Client: The surface to be covered belongs to a self-protective colicin-like immunity protein from Saccharopolyspora, possibly one domain of it. It is a face built from helices and the loops beside them, and the binder is a 93-residue minibinder. The two starting sequences are these.
Target: MNNVIDSLPPELQGVFIAVLREYDSGLLKSLRTSSEPSQDEREAVEEILSDAFSEHRDADGEPTDRGRLIDDALGKFLLRWPVEG
Starting binder: SEVEKAFKEFSKELQEIVKEYMEELKKDPKYKIKWWGIKFYLFEKNGKPGVLVLFRVTTEDANRMGFTELDAEKLDIEEGEKILKEIIKELLQ

Predicted complex (target, then binder):
């Protein structure tokens, strides 16, 4: 079964999983067992990864390497699974 | 606190300004806007409060993010509007 995580580029899956495990492990489990995220799940991913990104900036306000991976993972996720507004 | 109050008022007013601007931009099909969001975070660096503003837009072709840091003790709606509109235009070009 191709779950939601499998839709991400392999190099971004690790940070996506790690952030969700830290912030909402139930959401992570749901995304690993379904082929498409619900609208509520897409909104939650956006909120969680944005919050995580905000905490991964260096002293100059630039994203750290981890921050850049978080932003990239969120961007790829939302391009595949858009939040409807 | 005074800073927290100013932050909440600034964030609320800027969210409305950006919403109106994005509603106008969505009327033009060349932008292909599917979704957008804006978030504000109050933080402290070297004992001074700052505001992180994150803006994200999903179009048919891309998902793009821009951000800026503002001095939380000198929040100005007109300056914030100017900065955010510049970021938004850059992301949508």
Which parts meet?

Consultant: The binder lays three strands across the target. Strand 1 brings W35, K39, Y41 and K45; strand 2 brings L52, L54 and R56; strand 3 brings N63, M65, F67 and E69. On the target they meet three kinds of surface: acidic helix residues (E46, E47, D51, D71), greasy patches (F53, L74, L78, V83) and a loop running from R57 to P63. No laboratory data enter here: the structures and the binding effects are all computed.

Client: Start with L52M. L52 is on strand 2, against the target's S54 and R57.

Consultant: Computed binding goes down sharply, so L52 stays. In the model the binder settles in a different place, where M52 rests against the target's G75, L78 and L79. Both side chains are hydrophobic, and the contacts alone don't show why the new placement scores so poorly.

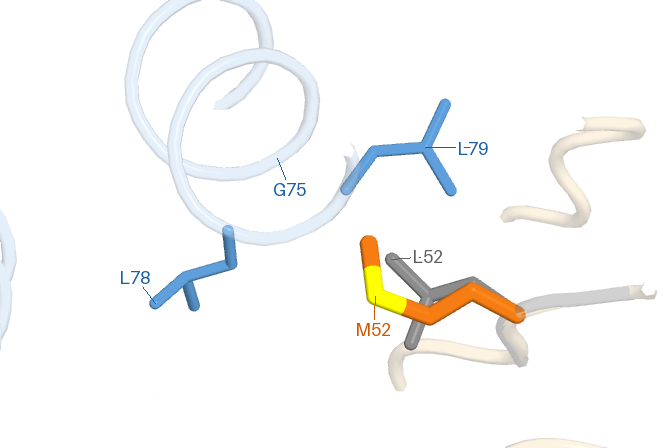
Close-up of L52M with the target's G75, L78 and L79 in blue, the old side chain gray and the new one orange; the old binder is laid onto the new pose. In every panel, a dashed line is a polar contact in that particular model; the text goes by what most predictions agree on, which may be fewer bonds.

Client: Next, K39Q with N63D. K39 is on strand 1 and N63 on strand 3.

Consultant: This pair brings a large drop in computed binding and is not kept. K39 forms a salt bridge with the target's E46 and lies against E47 and S50, while N63 touches G75. The variant gives no reliable placement, so its new contacts can't be read. Glutamine has no charge to offer an acidic patch, which probably hurts, but N63D may share the blame.

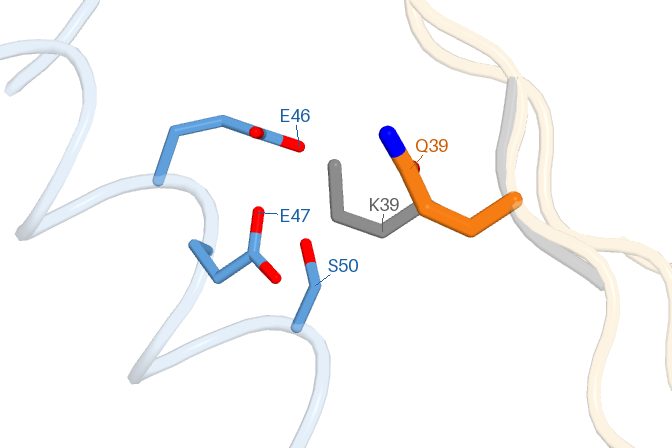
Close-up of K39Q near the target's E46, E47 and S50, with the variant laid onto the earlier design's pose.

Client: What about E69Y, at the strand 3 position that faces the target's R57?

Consultant: Computed binding goes up, and E69Y is carried forward. The salt bridge to R57 disappears. In its place Y69 hydrogen-bonds to the backbone of the target's G61 and lies against that glycine. Elsewhere, the binder's K45 loses a hydrogen bond to the backbone of A59. Tyrosine's larger surface may repay the lost charge pair, though the contacts don't prove it.

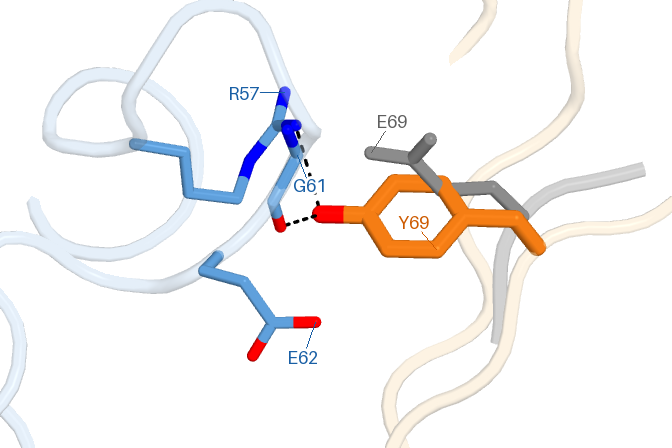
Close-up of E69Y with the target's R57, G61 and E62.

Client: Then Y41F, on strand 1, beside the target's D51 and S54?

Consultant: That one lowers computed binding, and Y41 remains. F41 still rests on D51 and S54, but the hydrogen bond to D51 is gone, even as K39 gains a salt bridge with E47. Only the hydroxyl differs between the two side chains, so its loss beside an acidic residue is the likely cause.

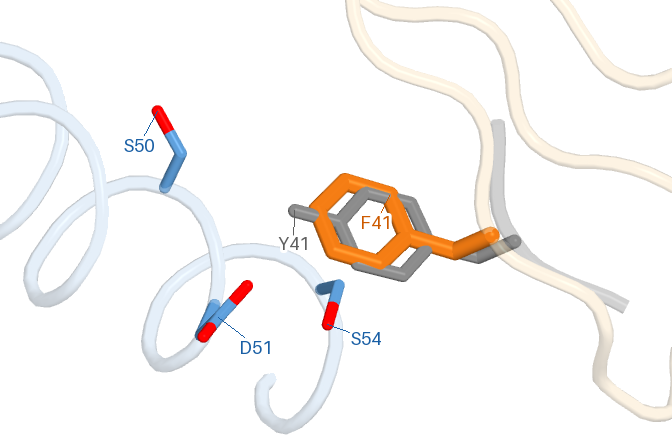
Close-up of Y41F with the target's S50, D51 and S54.

Client: The next variant joins L54V, on strand 2, to D61M, in a binder loop.

Consultant: Computed binding falls a long way, and neither mutation is kept. L54 leans on the target's F53, and D61 grazes L79; V54 and M61 hold no lasting contact. The binder also shifts, costing K34 its contact with P82, N63 its contact with L78 and F67 its contact with F53. Valine is smaller than leucine and may fill the space by F53 less well, but the pair doesn't separate the two effects.

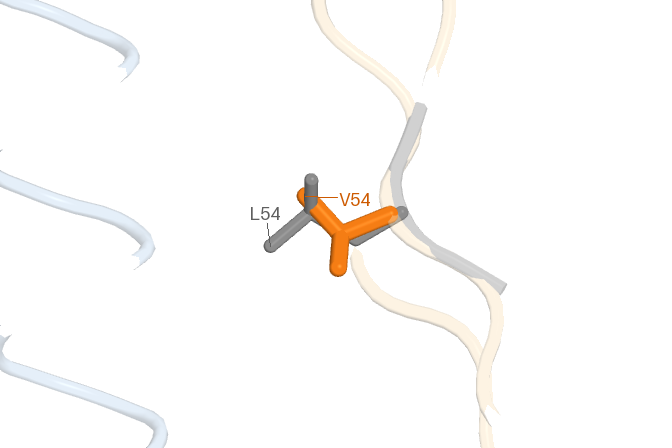
Close-up of L54V, with the old binder laid onto the new pose and no target residue close enough to be drawn.

Client: Now D61K together with Y69E, which puts the original glutamate back on strand 3.

Consultant: Computed binding hardly moves, so the best design so far keeps D61 and Y69. K61 grazes L79 just as D61 does. E69 gives up the contacts with G61 and restores the salt bridge to the target's R57, and K45 recovers its hydrogen bond to the backbone of A59. One set of contacts seems to stand in for the other.

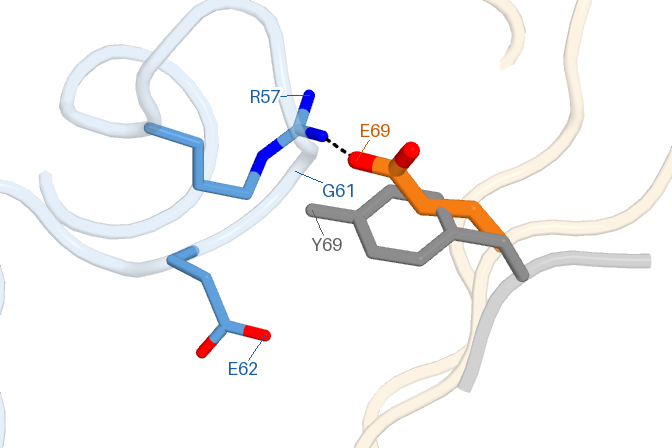
Close-up of Y69E with the target's R57, G61 and E62.

Client: And L52I with N63K, on strands 2 and 3?

Consultant: A steep fall in computed binding; both positions stay as they are. L52 covers S54 and R57, and N63 sits against G75 and L78. No dependable placement emerges for the variant, so the contacts can't say which mutation does the harm.

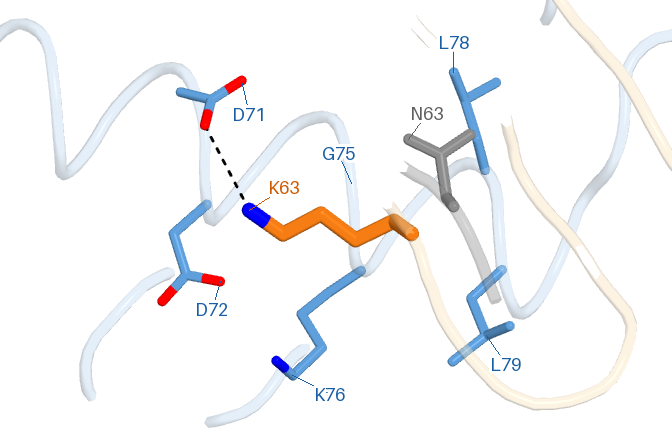
Close-up of N63K with the target's D71, D72, G75, K76, L78 and L79.

Client: Try N63Q and Y69H, both on strand 3.

Consultant: Computed binding drops heavily, and the pair is set aside. Q63 keeps touching G75 but trades L78 for L79. H69 still lies against G61 yet loses the hydrogen bond to its backbone. That lost bond may matter, but the longer side chain at 63 could matter as well.

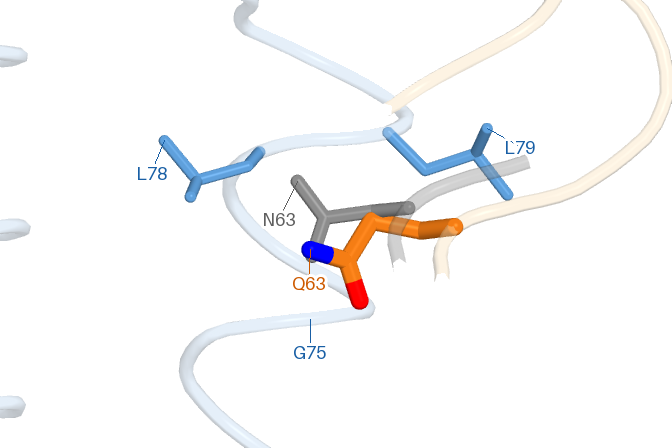
Close-up of N63Q with the target's G75, L78 and L79.

Client: W35R and L54F come together next. W35 is on strand 1, by the target's E46 and V83; L54 is the residue on F53.

Consultant: Much weaker computed binding follows, and both original residues stay. The model finds no trustworthy placement, so any new contacts remain unknown. Arginine could in principle pair with E46, but it gives up the broad aromatic surface that tryptophan lays on V83, a plausible part of the loss.

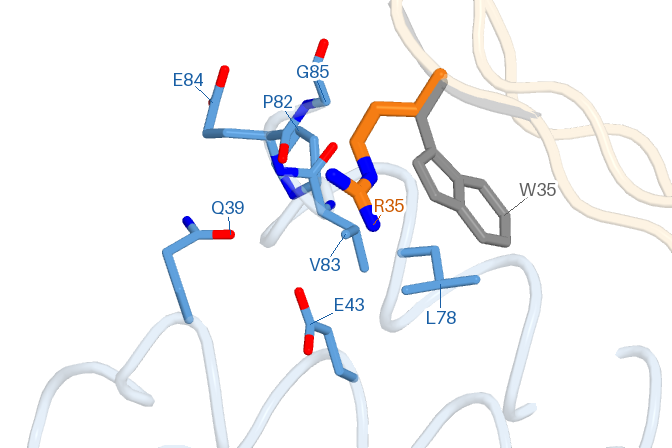
Close-up of W35R near the target's Q39, E43, L78, P82, V83, E84 and G85, with the variant laid onto the earlier design's pose.

Client: How does K45M with N46Y fare, at the end of strand 1 and in the loop after it?

Consultant: Badly: computed binding goes down by a large margin, and neither is adopted. K45 rests on the target's D60, and N46 brushes A59 and D60. The variant takes up a different pose, with M45 on P82 and Y46 without a lasting contact. Removing a positive charge from beside D60 probably contributes.

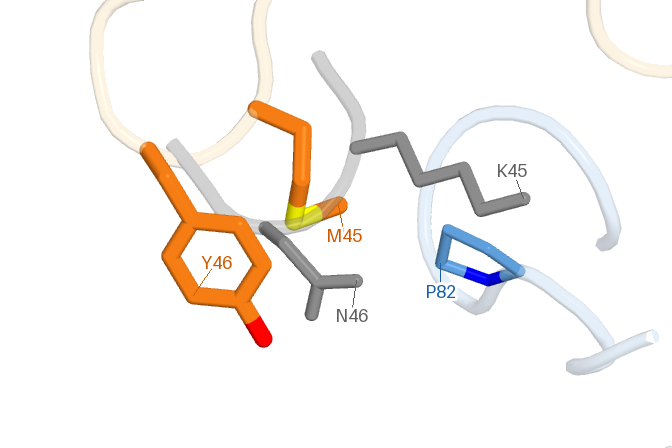
Close-up of K45M and N46Y with the target's P82, the old binder laid onto the new pose.

Client: Next is E23D, on helix 1, with N63S on strand 3.

Consultant: Computed binding goes up, and both mutations are carried forward. Residue 23 has no steady contact with the target before or after. S63 touches G75 and L78, exactly as N63 does. The contacts therefore don't explain the gain, nor show which mutation earns it.

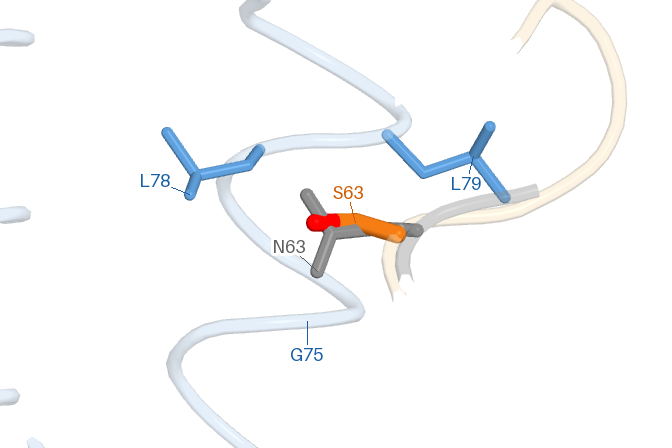
Close-up of N63S with the target's G75, L78 and L79.

Client: L52T and T59L, then, both on strand 2.

Consultant: This variant loses computed binding, so L52 and T59 stay. T52 gains a hydrogen bond to the target's R57 but no longer covers S54, and L54 loses its contact with S50. Residue 59 grazes L79 either way. Threonine's smaller, more polar side chain probably covers this spot less well.

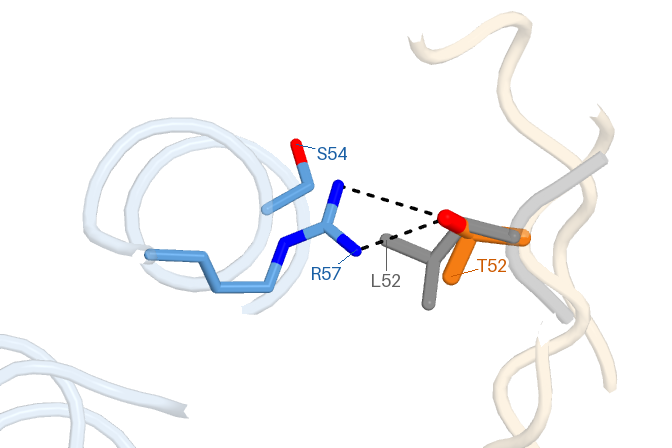
Close-up of L52T with the target's S54 and R57.

Client: What happens with Y41A plus Y69S? In the current model, Y69 bonds to R57 as well as to the backbone of G61.

Consultant: Computed binding plunges, and both tyrosines stay. A41 has no steady contact where Y41 bonds to D51 and covers S54. S69 only grazes R57, and L54 loses S50. Two large side chains give way to small ones, which likely leaves the surface poorly covered, though their shares can't be split.

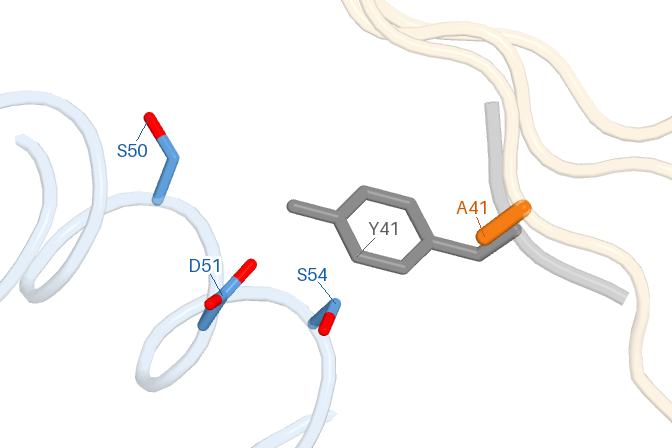
Close-up of Y41A with the target's S50, D51 and S54.

Client: Consider L54A with F67Y. F67, on strand 3, lies against the target's F53 and P63.

Consultant: Again the computed binding is far lower, and neither is kept. A54 loses its hold on S50 and F53. Y67 gains a hydrogen bond to E62 and keeps P63 but leaves F53, while K45 picks up the backbone of D60. With both binder residues off F53, lost hydrophobic contact is the likely problem.

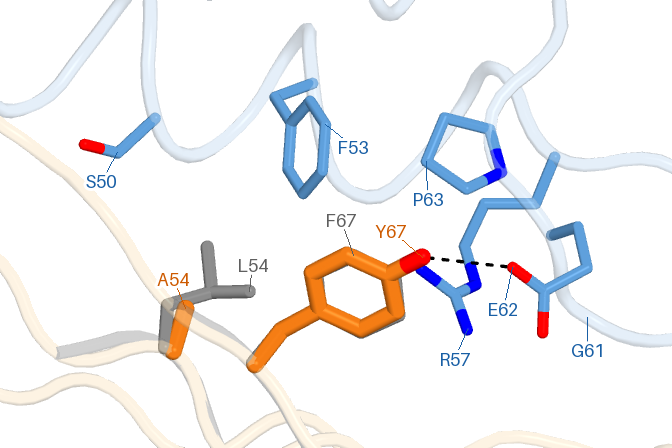
Close-up of L54A and F67Y with the target's S50, F53, R57, G61, E62 and P63.

Client: Y41G and L52W: one side chain removed, another enlarged.

Consultant: The pair cuts computed binding severely and goes no further. G41 makes no steady contact, and W52 covers S54 but not R57. K39 switches its salt bridge from E46 to D51, L54 loses S50, and F67 loses P63. Glycine has no side chain to replace tyrosine's contacts, so that loss probably weighs heavily, but the tryptophan isn't cleared.

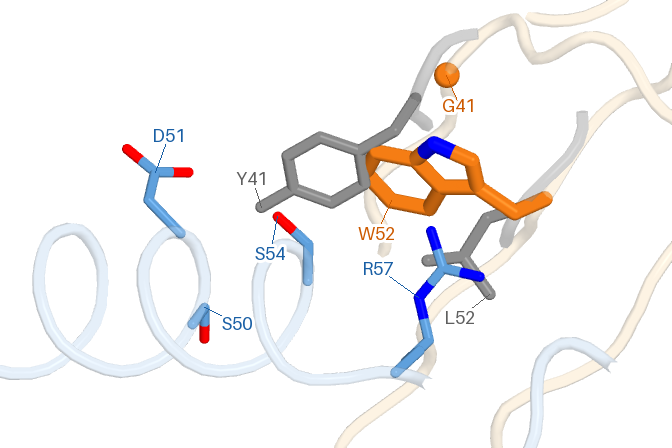
Close-up of Y41G and L52W with the target's S50, D51, S54 and R57.

Client: On strand 3, S63H and Y69V?

Consultant: Down steeply in computed binding, so S63 and Y69 remain. H63 touches the same G75 and L78 as S63. V69 merely grazes R57 and can't form the side-chain hydrogen bonds that Y69 makes, a likely cost. R56 gains a hydrogen bond to S50, evidently not enough to compensate.

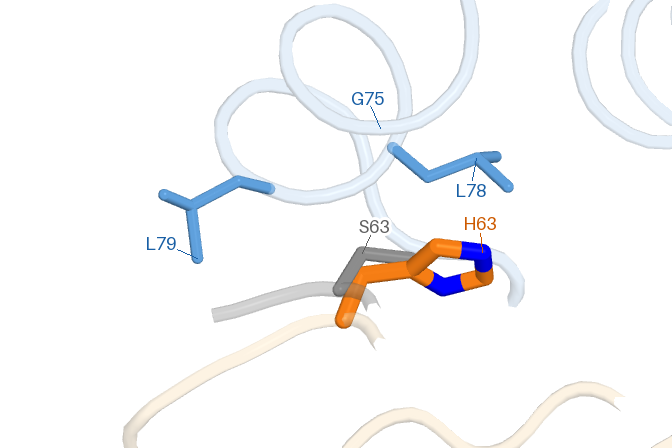
Close-up of S63H with the target's G75, L78 and L79.

Client: K39R with Y69E, on strands 1 and 3.

Consultant: Computed binding goes up, and both are carried forward. R39 keeps the positive charge and the salt bridge to E46, and still lies against E47, though the salt bridge to E47 and the contact with S50 are lost. E69 swaps tyrosine's contacts for a salt bridge with R57. Both charges suit their partners, but the gain belongs to the pair.

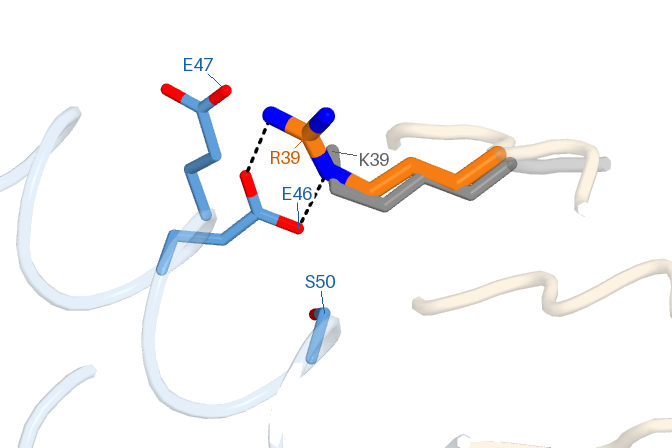
Close-up of K39R with the target's E46, E47 and S50.

Client: D61Q and E69D, the second shortening that glutamate by one carbon?

Consultant: No clear change in computed binding, so D61 and E69 stay. D69 preserves the salt bridge to R57, Q61 still grazes L79, and S63 gains contact with L78. The negative charge at 69 survives, which fits the flat result.

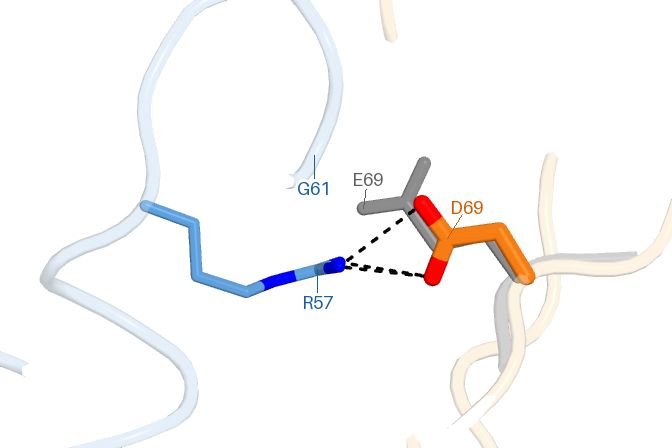
Close-up of E69D with the target's R57 and G61.

Client: And E60V with D61F, neighbors in the binder's loop?

Consultant: Computed binding stays about level, and neither is adopted. All four side chains, old and new, only graze L79, while S63 again gains L78. The added hydrophobic surface finds little to hold.

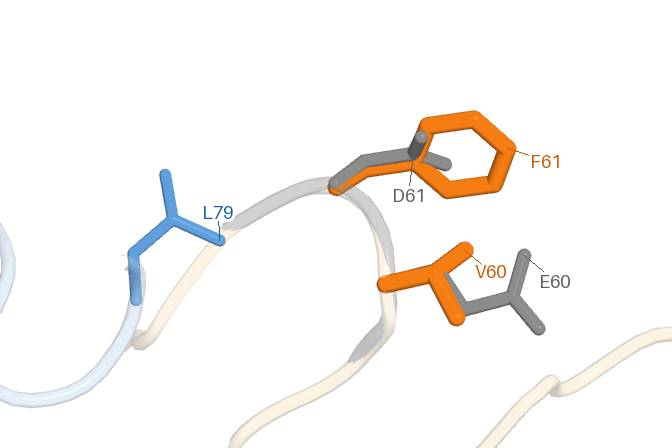
Close-up of E60V and D61F with the target's L79.

Client: So which design finishes on top?

Consultant: The one carrying E23D, K39R and N63S, with glutamate back at 69. Its computed binding is far above the start's.
Final binder: SEVEKAFKEFSKELQEIVKEYMDELKKDPKYKIKWWGIRFYLFEKNGKPGVLVLFRVTTEDASRMGFTELDAEKLDIEEGEKILKEIIKELLQ

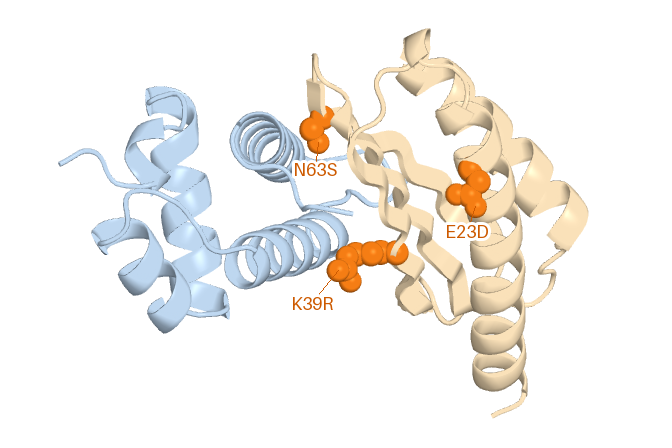
The whole final complex, target pale blue and binder pale orange, with the side chains that differ from the start as orange spheres.

Client: What does this target want from a binder?

Consultant: The predictions favor matching each patch in kind. Against the acidic helix, keep a positive charge at 39, where arginine does well alongside Y69E, and a tyrosine at 41, whose hydroxyl matters in the one variant that tests it alone. Lysine at 45 suits the loop near D60, though it also sits close to the like-charged R57.

For the greasy patches, they favor W35 by V83, and L54 and F67 around F53. Every replacement tried at 54, smaller or larger, accompanies a large fall, always with a partner mutation. L52 is similarly exacting: methionine fails alone, while isoleucine, threonine and tryptophan fail in pairs.

At 63, serine sits in the better designs; aspartate, lysine, glutamine and histidine all come with large losses, again in pairs. Position 69 accepts glutamate or aspartate facing R57, or tyrosine reaching G61, but histidine, serine and valine appear only in variants that fall. R56, paired with D71, and M65, on F53 and D71, are never varied, so their importance is only suggested by their contacts.

The things to avoid are stripping charge from 39 or 45, shrinking 41 or 54, and expecting much from loop positions 60 and 61, where changes mostly leave the prediction level.